# Substitutions in a minibinder against a Bacteroidota GNAT family N-acetyltransferase

Target sequence: MSTKLRTASPEDIPTIIQLQEQIWEPTYRSILEPDQIEYMFAAMYSPEALLEQMTRMGHTFVLLEVDEGEAKPVLRGFAAFAPYVADTKIYKLHKIYVLPATQGSGYGKLLIQEIEQRCQELGAEELQLNVNRFNKALHFYQKQGFRVVREEDIAIGSYWMNDYIMSKPLREPFVRNSNQV

Starting binder sequence: EDVVVSIELELISWVRWNNRNRTWVLFIFRAEARLRDDDGEEVTVRFVAYVLVDYNEDDDTPTVLFVFVEYDPP

The predicted pose of the binder on its target:
């Protein structure tokens, strides 16, 4: 199997929604009430919400496609990122999701490393993300070098998301010293 | 002062998504405008337009849900 990480375009919206329909409820069923899960999915993953994110809001979506020996690679995960409006040296990882059946394959690590690299190439000095305080993914982010820097409660409709904000410094690529050759 | 000489609109892509008894269609257009200044020099300005339309089985008139136009330099 081989993997490909590519930038999405608006034509990919139906495929992203189809994948996220398999991920969203299992991800949050132990964290949020069923009504909140349904409300947030409809609000954030409608065709118009994703189009607005990709266009007006300037979010970059990255797709993880896996070649499983089929005629076409299959979508197994995605992530989305953008700079903060107030400080373009800080980037936000808005989304990172991997199909549950493929967890343990290292796809989450591949995605987050790709996002870090892309952000570095765009001049980012810091990458931030939000994670629900009760989401087990917190441990994954800590292993990737993120640390909690503050807490935030976010109103979404009549519901709340109770988040940590996590941060990772991004370093310039290390230049090898070749003058000893 | 620039004068608009022409505007050309071309459908360059579209995608359709069905959910329950609703259909969404995203249309992607390229728009090219030719402008002429007072000296007779012409320049082409390009845009990409995204038009999201909702077709509902119970609705005789499709609804435009979202329009976004962005500058698309050559």
């Amino acid at each position: 199997m081989s993997t490909k990480l590519r930038t999405a375009s608006p034509e990919d919206i139906p495929t992203i929604i189809q994948l996220q329909e398999q991920i969203w409820e299992p991800t949050y069923r132990s964290i949020l009430e069923p009504d909140q899960i349904e409300y947030m999915f409809a609000a954030m993953y409608s065709p118009e919400a994703l189009l607005e994110q990709m266009t007006r809001m300037g979010h970059t979506f990255v797709l993880l496609e896996v070649d499983e020996g089929e005629a076409k690679p299959v979508l197994r995960g995605f992530a989305a990122f953008a700079p903060y409006v107030a400080d373009t040296k800080i980037y936000k990882l808005h989304k990172i999701y991997v199909l549950p059946a493929t967890q343990g394959s290292g796809y989450g690590k591949l995605l987050i490393q790709e996002i870090e690299q892309r952000c570095q190439e765009l001049g980012a000095e810091e990458l931030q993300l939000n994670v629900n305080r009760f989401n087990k993914a917190l441990h994954f982010y800590q292993k990737q070098g993120f640390r909690v820097v503050r807490e935030e409660d976010i109103a979404i409709g009549s519901y709340w998301m109770n988040d940590y904000i996590m941060s990772k410094p991004l370093r310039e690529p290390f230049v090898r010293n070749s003058n000893q050759v | 002062e620039d004068v608009v000489v022409s505007i050309e609109l071309e459908l360059i892509s579209w995608v359709r998504w069905n959910n329950r008894n609703r259909t969404w269609v995203l249309f992607i257009f390229r728009a090219e405008a030719r402008l002429r200044d007072d000296d007779g020099e012409e320049v082409t300005v390009r845009f990409v337009a995204y038009v999201l339309v909702d077709y509902n089985e119970d609705d005789d008139t499709p609804t435009v849900l979202f329009v976004f136009v962005e500058y698309d330099p050559p």

Every structure and binding effect described here is computed, not measured.

## Step 1: L65A and F68R

Q: How would L65A and F68R change the binder's interaction with the target?

A: They likely wouldn't change it much, so the starting design remains the current lead. Binder position 65 only grazes target E48 either way. On the same strand, F68 rests against target T55 and R56, whereas arginine keeps only R56 and brings like charges together. A new salt bridge from binder R22 to target E48 may offset this.

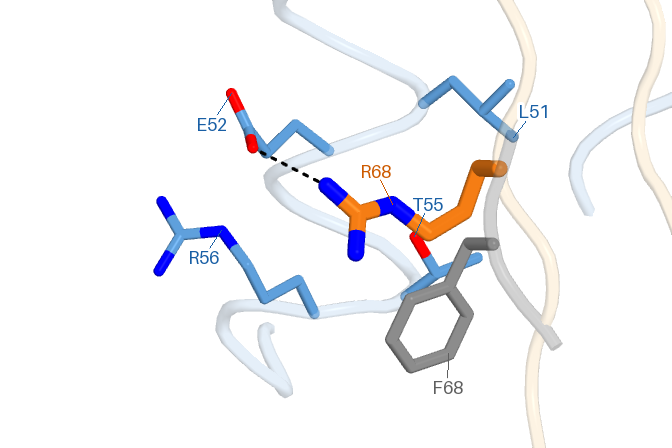
F68R beside target L51, E52, T55 and R56, with the old side chain gray, the new one orange and target residues blue. Throughout, dashed lines are the polar contacts of just the one model drawn; the text goes by what most predictions agree on, which may be fewer bonds.

## Step 2: W24V and F68Y

Q: Is this binder improved by W24V and F68Y?

A: It appears not; predicted binding worsens. Binder W24, on the second strand, covers target P47, which the much smaller valine may fail to reach. Tyrosine adds a hydroxyl near target T55 and R56. No reliable binding arrangement emerges to show which matters.

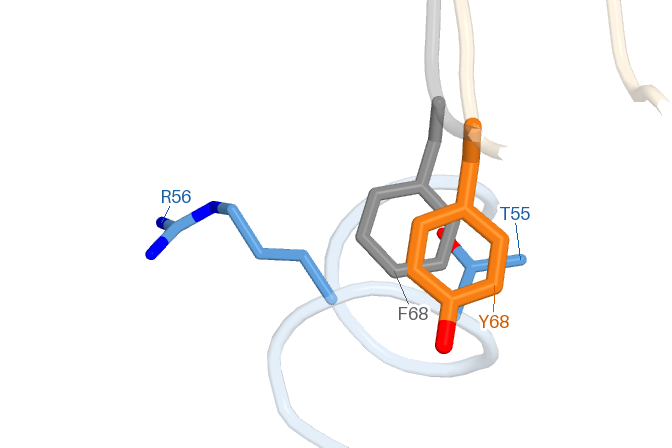
F68Y near target T55 and R56, overlaid on the earlier design's pose.

## Step 3: L52M and F68T

Q: Would you expect L52M and F68T to destabilise the complex?

A: Yes, it is likely destabilised, and the binder's placement becomes uncertain. In the current lead, third-strand L52 sits against target P47, E48 and L51. Methionine is more flexible, and threonine removes the ring at binder position 68, so either could loosen the fit on this helix.

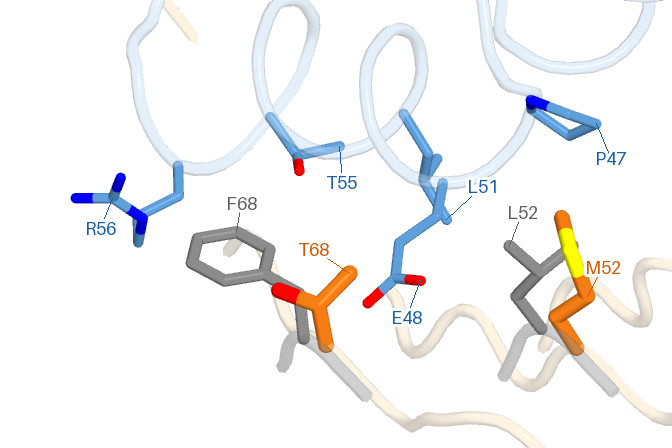
L52M and F68T with target P47, E48, L51, T55 and R56.

## Step 4: W24Y and A31G

Q: Are W24Y and A31G expected to increase affinity for the target?

A: Yes, an increase is expected, and this variant becomes the current lead. Like tryptophan, binder Y24 lies against target P47, a common pairing of aromatic ring and proline. Binder position 31 has no lasting target contact before or after. The contacts do not explain the gain.

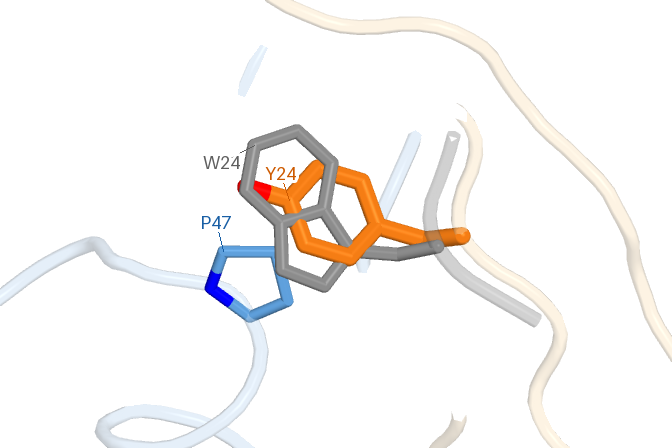
W24Y beside target P47.

## Step 5: S13R and F66L

Q: What happens to binding if we go with S13R and F66L?

A: It is predicted to get much weaker, with no dependable pose. Binder S13, on the first strand, hydrogen-bonds to target E11. Arginine offers a complementary charge but may be too long for the spot. Leucine also removes the binder ring lying on target L51 and E52.

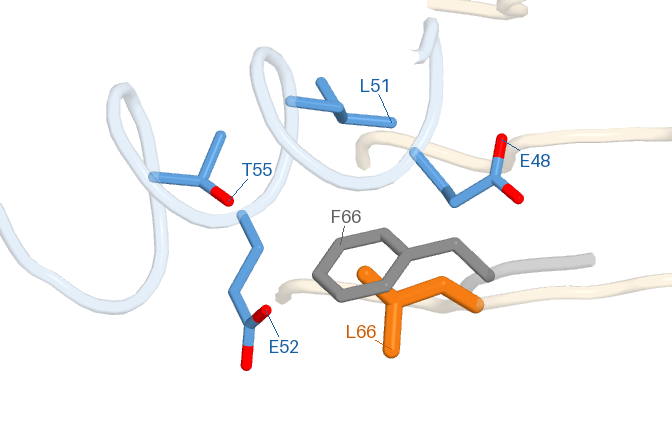
F66L near target E48, L51, E52 and T55, superimposed on the earlier pose.

## Step 6: N19F and F66L

Q: What's the binding verdict on N19F and F66L?

A: Unfavorable: weaker predicted binding. Binder position 19 trades a hydrogen bond to target E21 for broad packing on target I17, F41, Y45, S46 and P47, while binder R20 gains a salt bridge to E21. Binder L66 still touches target L51 and E52. The added contacts do not account for the loss, though leucine may cover its patch less well than a ring.

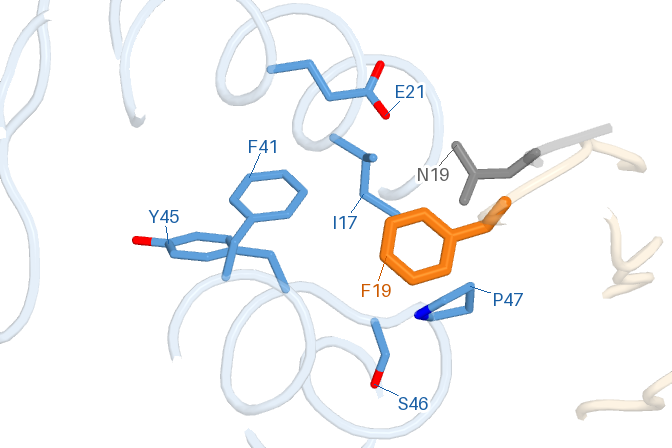
N19F among target I17, E21, F41, Y45, S46 and P47.

## Step 7: E8D, W17M and F68R

Q: How would E8D, W17M and F68R change the interaction?

A: They are predicted to weaken it greatly. Binder position 8 stays off the interface, M17 keeps tryptophan's contacts with target I13, P14 and P47, and R68 still meets target T55 and R56. These contacts leave the drop unexplained. Charge repulsion from R56 is possible, but F68R was tolerated in step 1.

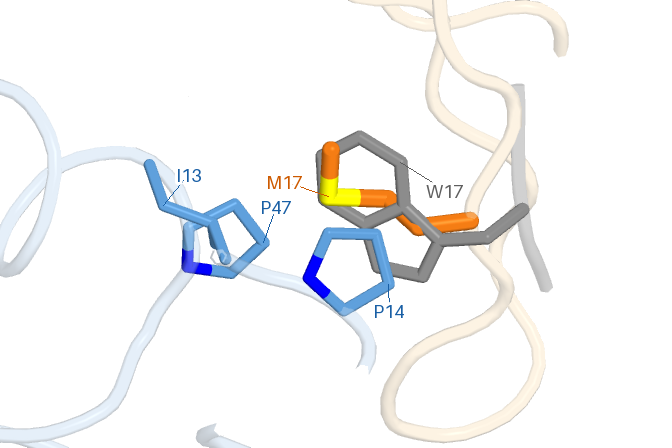
W17M against target I13, P14 and P47.

## Step 8: S13R and W17M

Q: Is this binder improved by S13R and W17M?

A: It appears not; predicted binding worsens sharply, and the binder cannot be placed reliably. Its serine hydrogen bond to target E11 is removed, and its cover over target I13, P14 and P47 shrinks. S13R has now appeared in two large losses, though never alone.

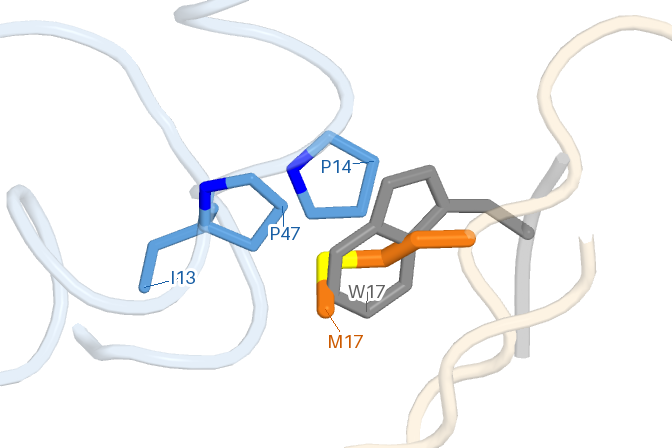
W17M near target I13, P14 and P47, laid over the earlier pose.

## Step 9: W17R, L26Q and I28K

Q: Would you expect W17R, L26Q and I28K to destabilise the complex?

A: Yes, it is likely destabilised severely, with no trustworthy pose. Binder W17 covers target I13, P14 and P47, L26 covers target P10 and L51, and I28 leans on target E11. Lysine might pair with E11, but polar and charged replacements probably suit this mostly nonpolar surface poorly.

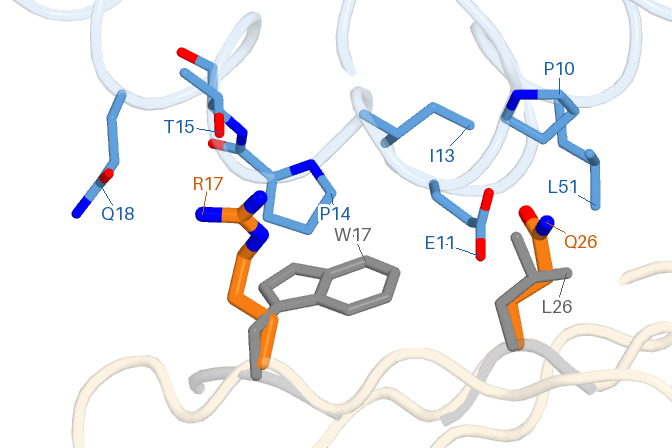
W17R and L26Q near target P10, E11, I13, P14 and L51, overlaid on the earlier pose.

## Step 10: Y24F, Y50A and F66Y

Q: Are Y24F, Y50A and F66Y expected to increase affinity?

A: No; a large decrease is expected, and the pose is uncertain. Binder Y50 spans target P10, L51 and T55, so alanine plausibly leaves a gap between two helices. The other substitutions only remove or add a hydroxyl, near target P47 and L51 respectively, but their effects cannot be separated.

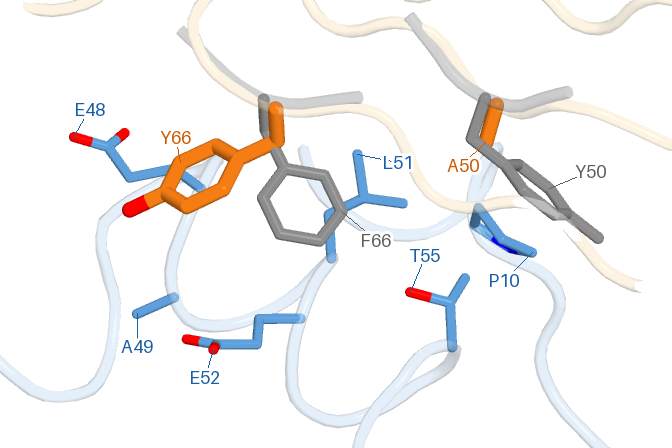
F66Y and Y50A near target P10, E48, L51, E52 and T55, superimposed on the earlier pose.

## Step 11: S13E, Y50F and F68D

Q: What happens to binding if we go with S13E, Y50F and F68D?

A: The prediction is far weaker binding, without a convincing pose. Glutamate puts a negative charge where binder S13 bonded to target E11, inviting repulsion. Binder position 50 loses its hydroxyl, and aspartate at 68, though opposite in charge to target R56, gives up the ring's packing surface.

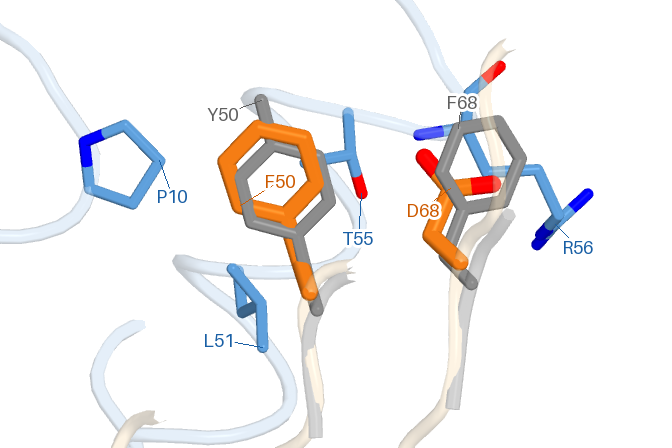
Y50F and F68D near target P10, L51, T55 and R56, laid over the earlier pose.

## Step 12: V4I, W17M and N19F

Q: What's the binding verdict on V4I, W17M and N19F?

A: Favorable: stronger predicted binding, making this the current lead. Binder position 4 stays clear of the target, and M17 retains target I13, P14 and P47. Binder F19 nestles among target I17, F41, A42, Y45, S46 and P47. Asparagine's bond to target E21 goes, but binder R20 forms a salt bridge there and packs on F41.

Burying the new ring plausibly helps. Yet N19F and W17M each appeared in earlier losses, so their company seems to matter, and no substitution earns sole credit.

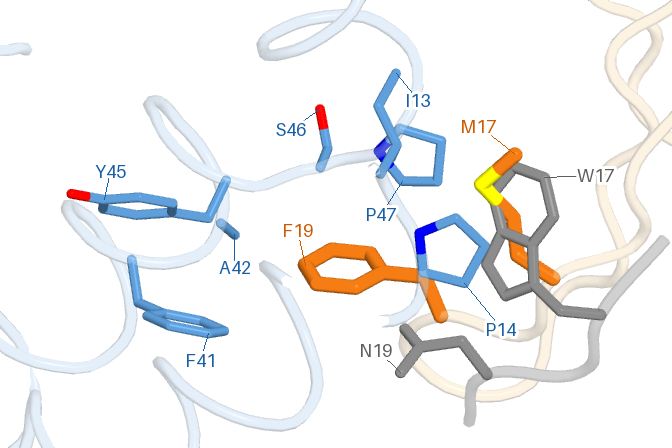
N19F and W17M with target I13, P14, F41, A42, Y45, S46 and P47.

## Step 13: F19M, R20K and Y24F

Q: How would F19M, R20K and Y24F change the interaction?

A: They would likely weaken it drastically, leaving the pose unresolved. Methionine removes the binder ring beside target F41 and Y45. Binder R20, in a loop, pairs with both target E21 and E38, which lysine's smaller charged group may not manage. Binder position 24 also loses its hydroxyl near target P47.

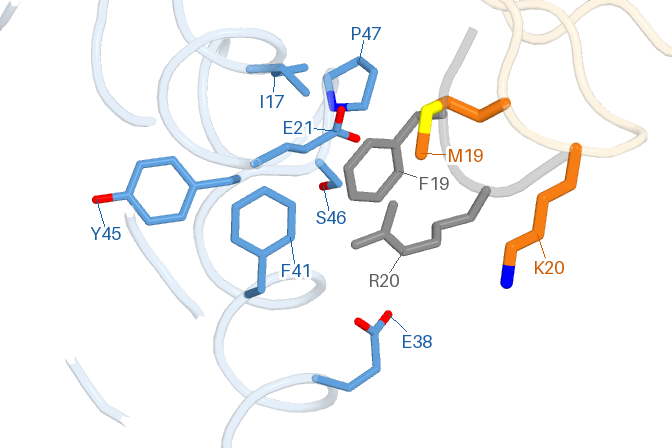
F19M and R20K near target I17, E21, E38, F41, Y45 and P47, overlaid on the earlier pose.

## Step 14: L26Q, L52Q and F68Y

Q: Is this binder improved by L26Q, L52Q and F68Y?

A: It appears not; modelled binding is much worse, and no firm placement emerges. Both binder leucines touch target L51, so glutamines would press polar amides against a nonpolar side chain. That probably costs more than the added hydroxyl near target T55 and R56.

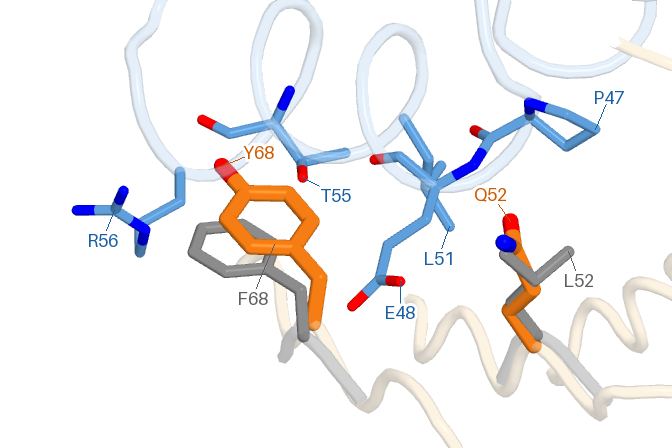
L52Q and F68Y near target P47, E48, L51, T55 and R56, superimposed on the earlier pose.

## Step 15: L26V and L52F

Q: Would you expect L26V and L52F to destabilise the complex?

A: Yes, it is likely destabilised considerably. The shorter binder V26 keeps target L51 but loses P10. Binder F52 retains target P47, E48 and L51, though its bulk may fit less well. Both replacements are hydrophobic, which suggests that size and shape also matter here.

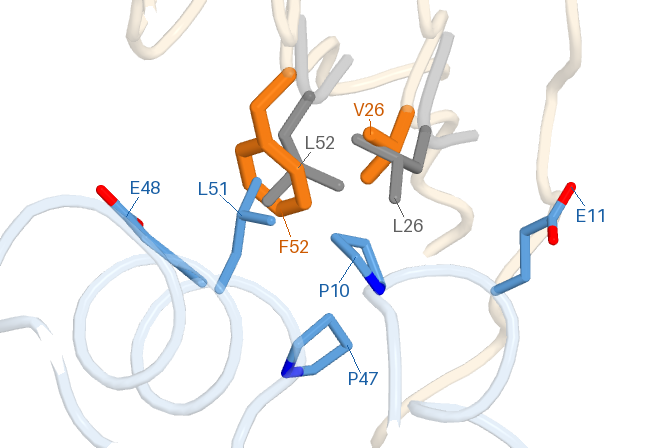
L52F and L26V against target P10, E11, P47, E48 and L51.

## Step 16: F19K, L26N and F66Y

Q: Are F19K, L26N and F66Y expected to increase affinity?

A: No; a steep decrease is expected, with the binding arrangement in doubt. Lysine brings charge to the largely nonpolar patch around target I17 and F41, and asparagine puts a short polar group by target P10 and L51. Either could mask any effect of the binder's new hydroxyl at 66.

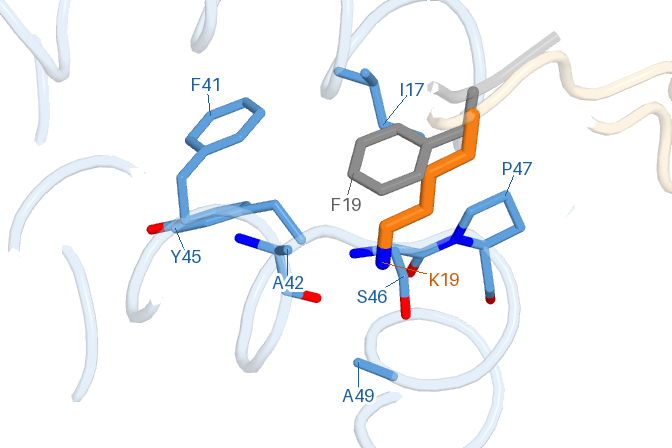
F19K near target I17, F41, A42, Y45, S46 and P47, laid over the earlier pose.

## Step 17: F19M and L52N

Q: What happens to binding if we go with F19M and L52N?

A: Predicted binding gets far weaker, and the pose becomes unreliable. Binder F19 and L52 both touch target P47. Losing the ring from one and making the other small and polar probably undermines packing around that proline.

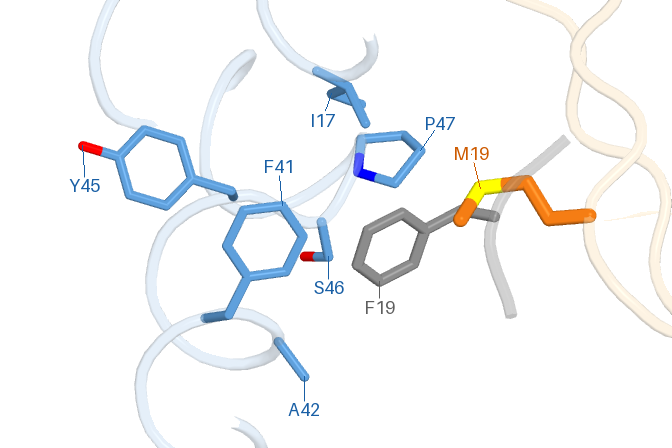
F19M near target I17, F41, A42, Y45, S46 and P47, overlaid on the earlier pose.

## Step 18: E10D and F66Y

Q: What's the binding verdict on E10D and F66Y?

A: Favorable: stronger predicted binding, so both are kept. Binder position 10 makes no persistent target contact. Binder Y66 gives up target E48 but keeps L51 and E52, and adds a hydrogen bond to target T55. That bond is a plausible source of the gain, although E10D may contribute. The earlier losses with F66Y also removed packing side chains elsewhere.

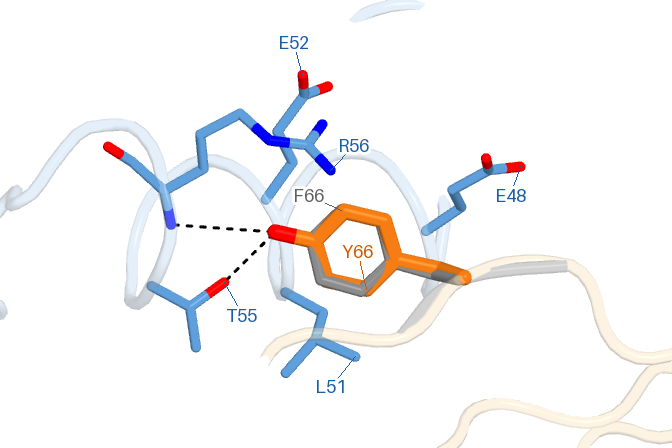
F66Y with target E48, L51, E52, T55 and R56.

## What the target wants from a binder

The step 18 design is the best overall, carrying V4I, E10D, W17M, N19F, W24Y, A31G and F66Y. Its predicted binding is far better than the starting design's, and its interface is modelled with confidence.

Final binder sequence: EDVIVSIELDLISWVRMNFRNRTYVLFIFRGEARLRDDDGEEVTVRFVAYVLVDYNEDDDTPTVLYVFVEYDPP

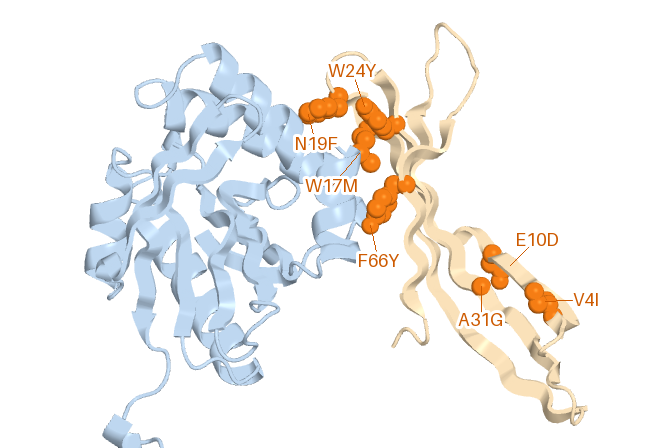
The final complex, with the target pale blue, the binder pale orange and side chains that differ from the start as orange spheres.

The predictions favor a sheet of hydrophobic side chains laid across the target's helices. Binder F19 fills the patch around target I17, F41 and Y45, while V15, M17 and Y24 cover the region of target P14 and P47. Target L51 is best served by leucines at binder positions 26 and 52 and tyrosines at 50 and 66, with F68 alongside on target T55 and R56.

Around this core, the favored polar contacts are binder S13 to target E11, binder R20 to target E21 and E38, and binder Y66 to target T55.

The predictions argue against long charged residues at binder position 13, polar residues at 26 or 52, replacing the ring at 19, and shrinking 24, 26 or 50 to small side chains. Because substitutions always came in groups, these preferences for individual positions remain inferences.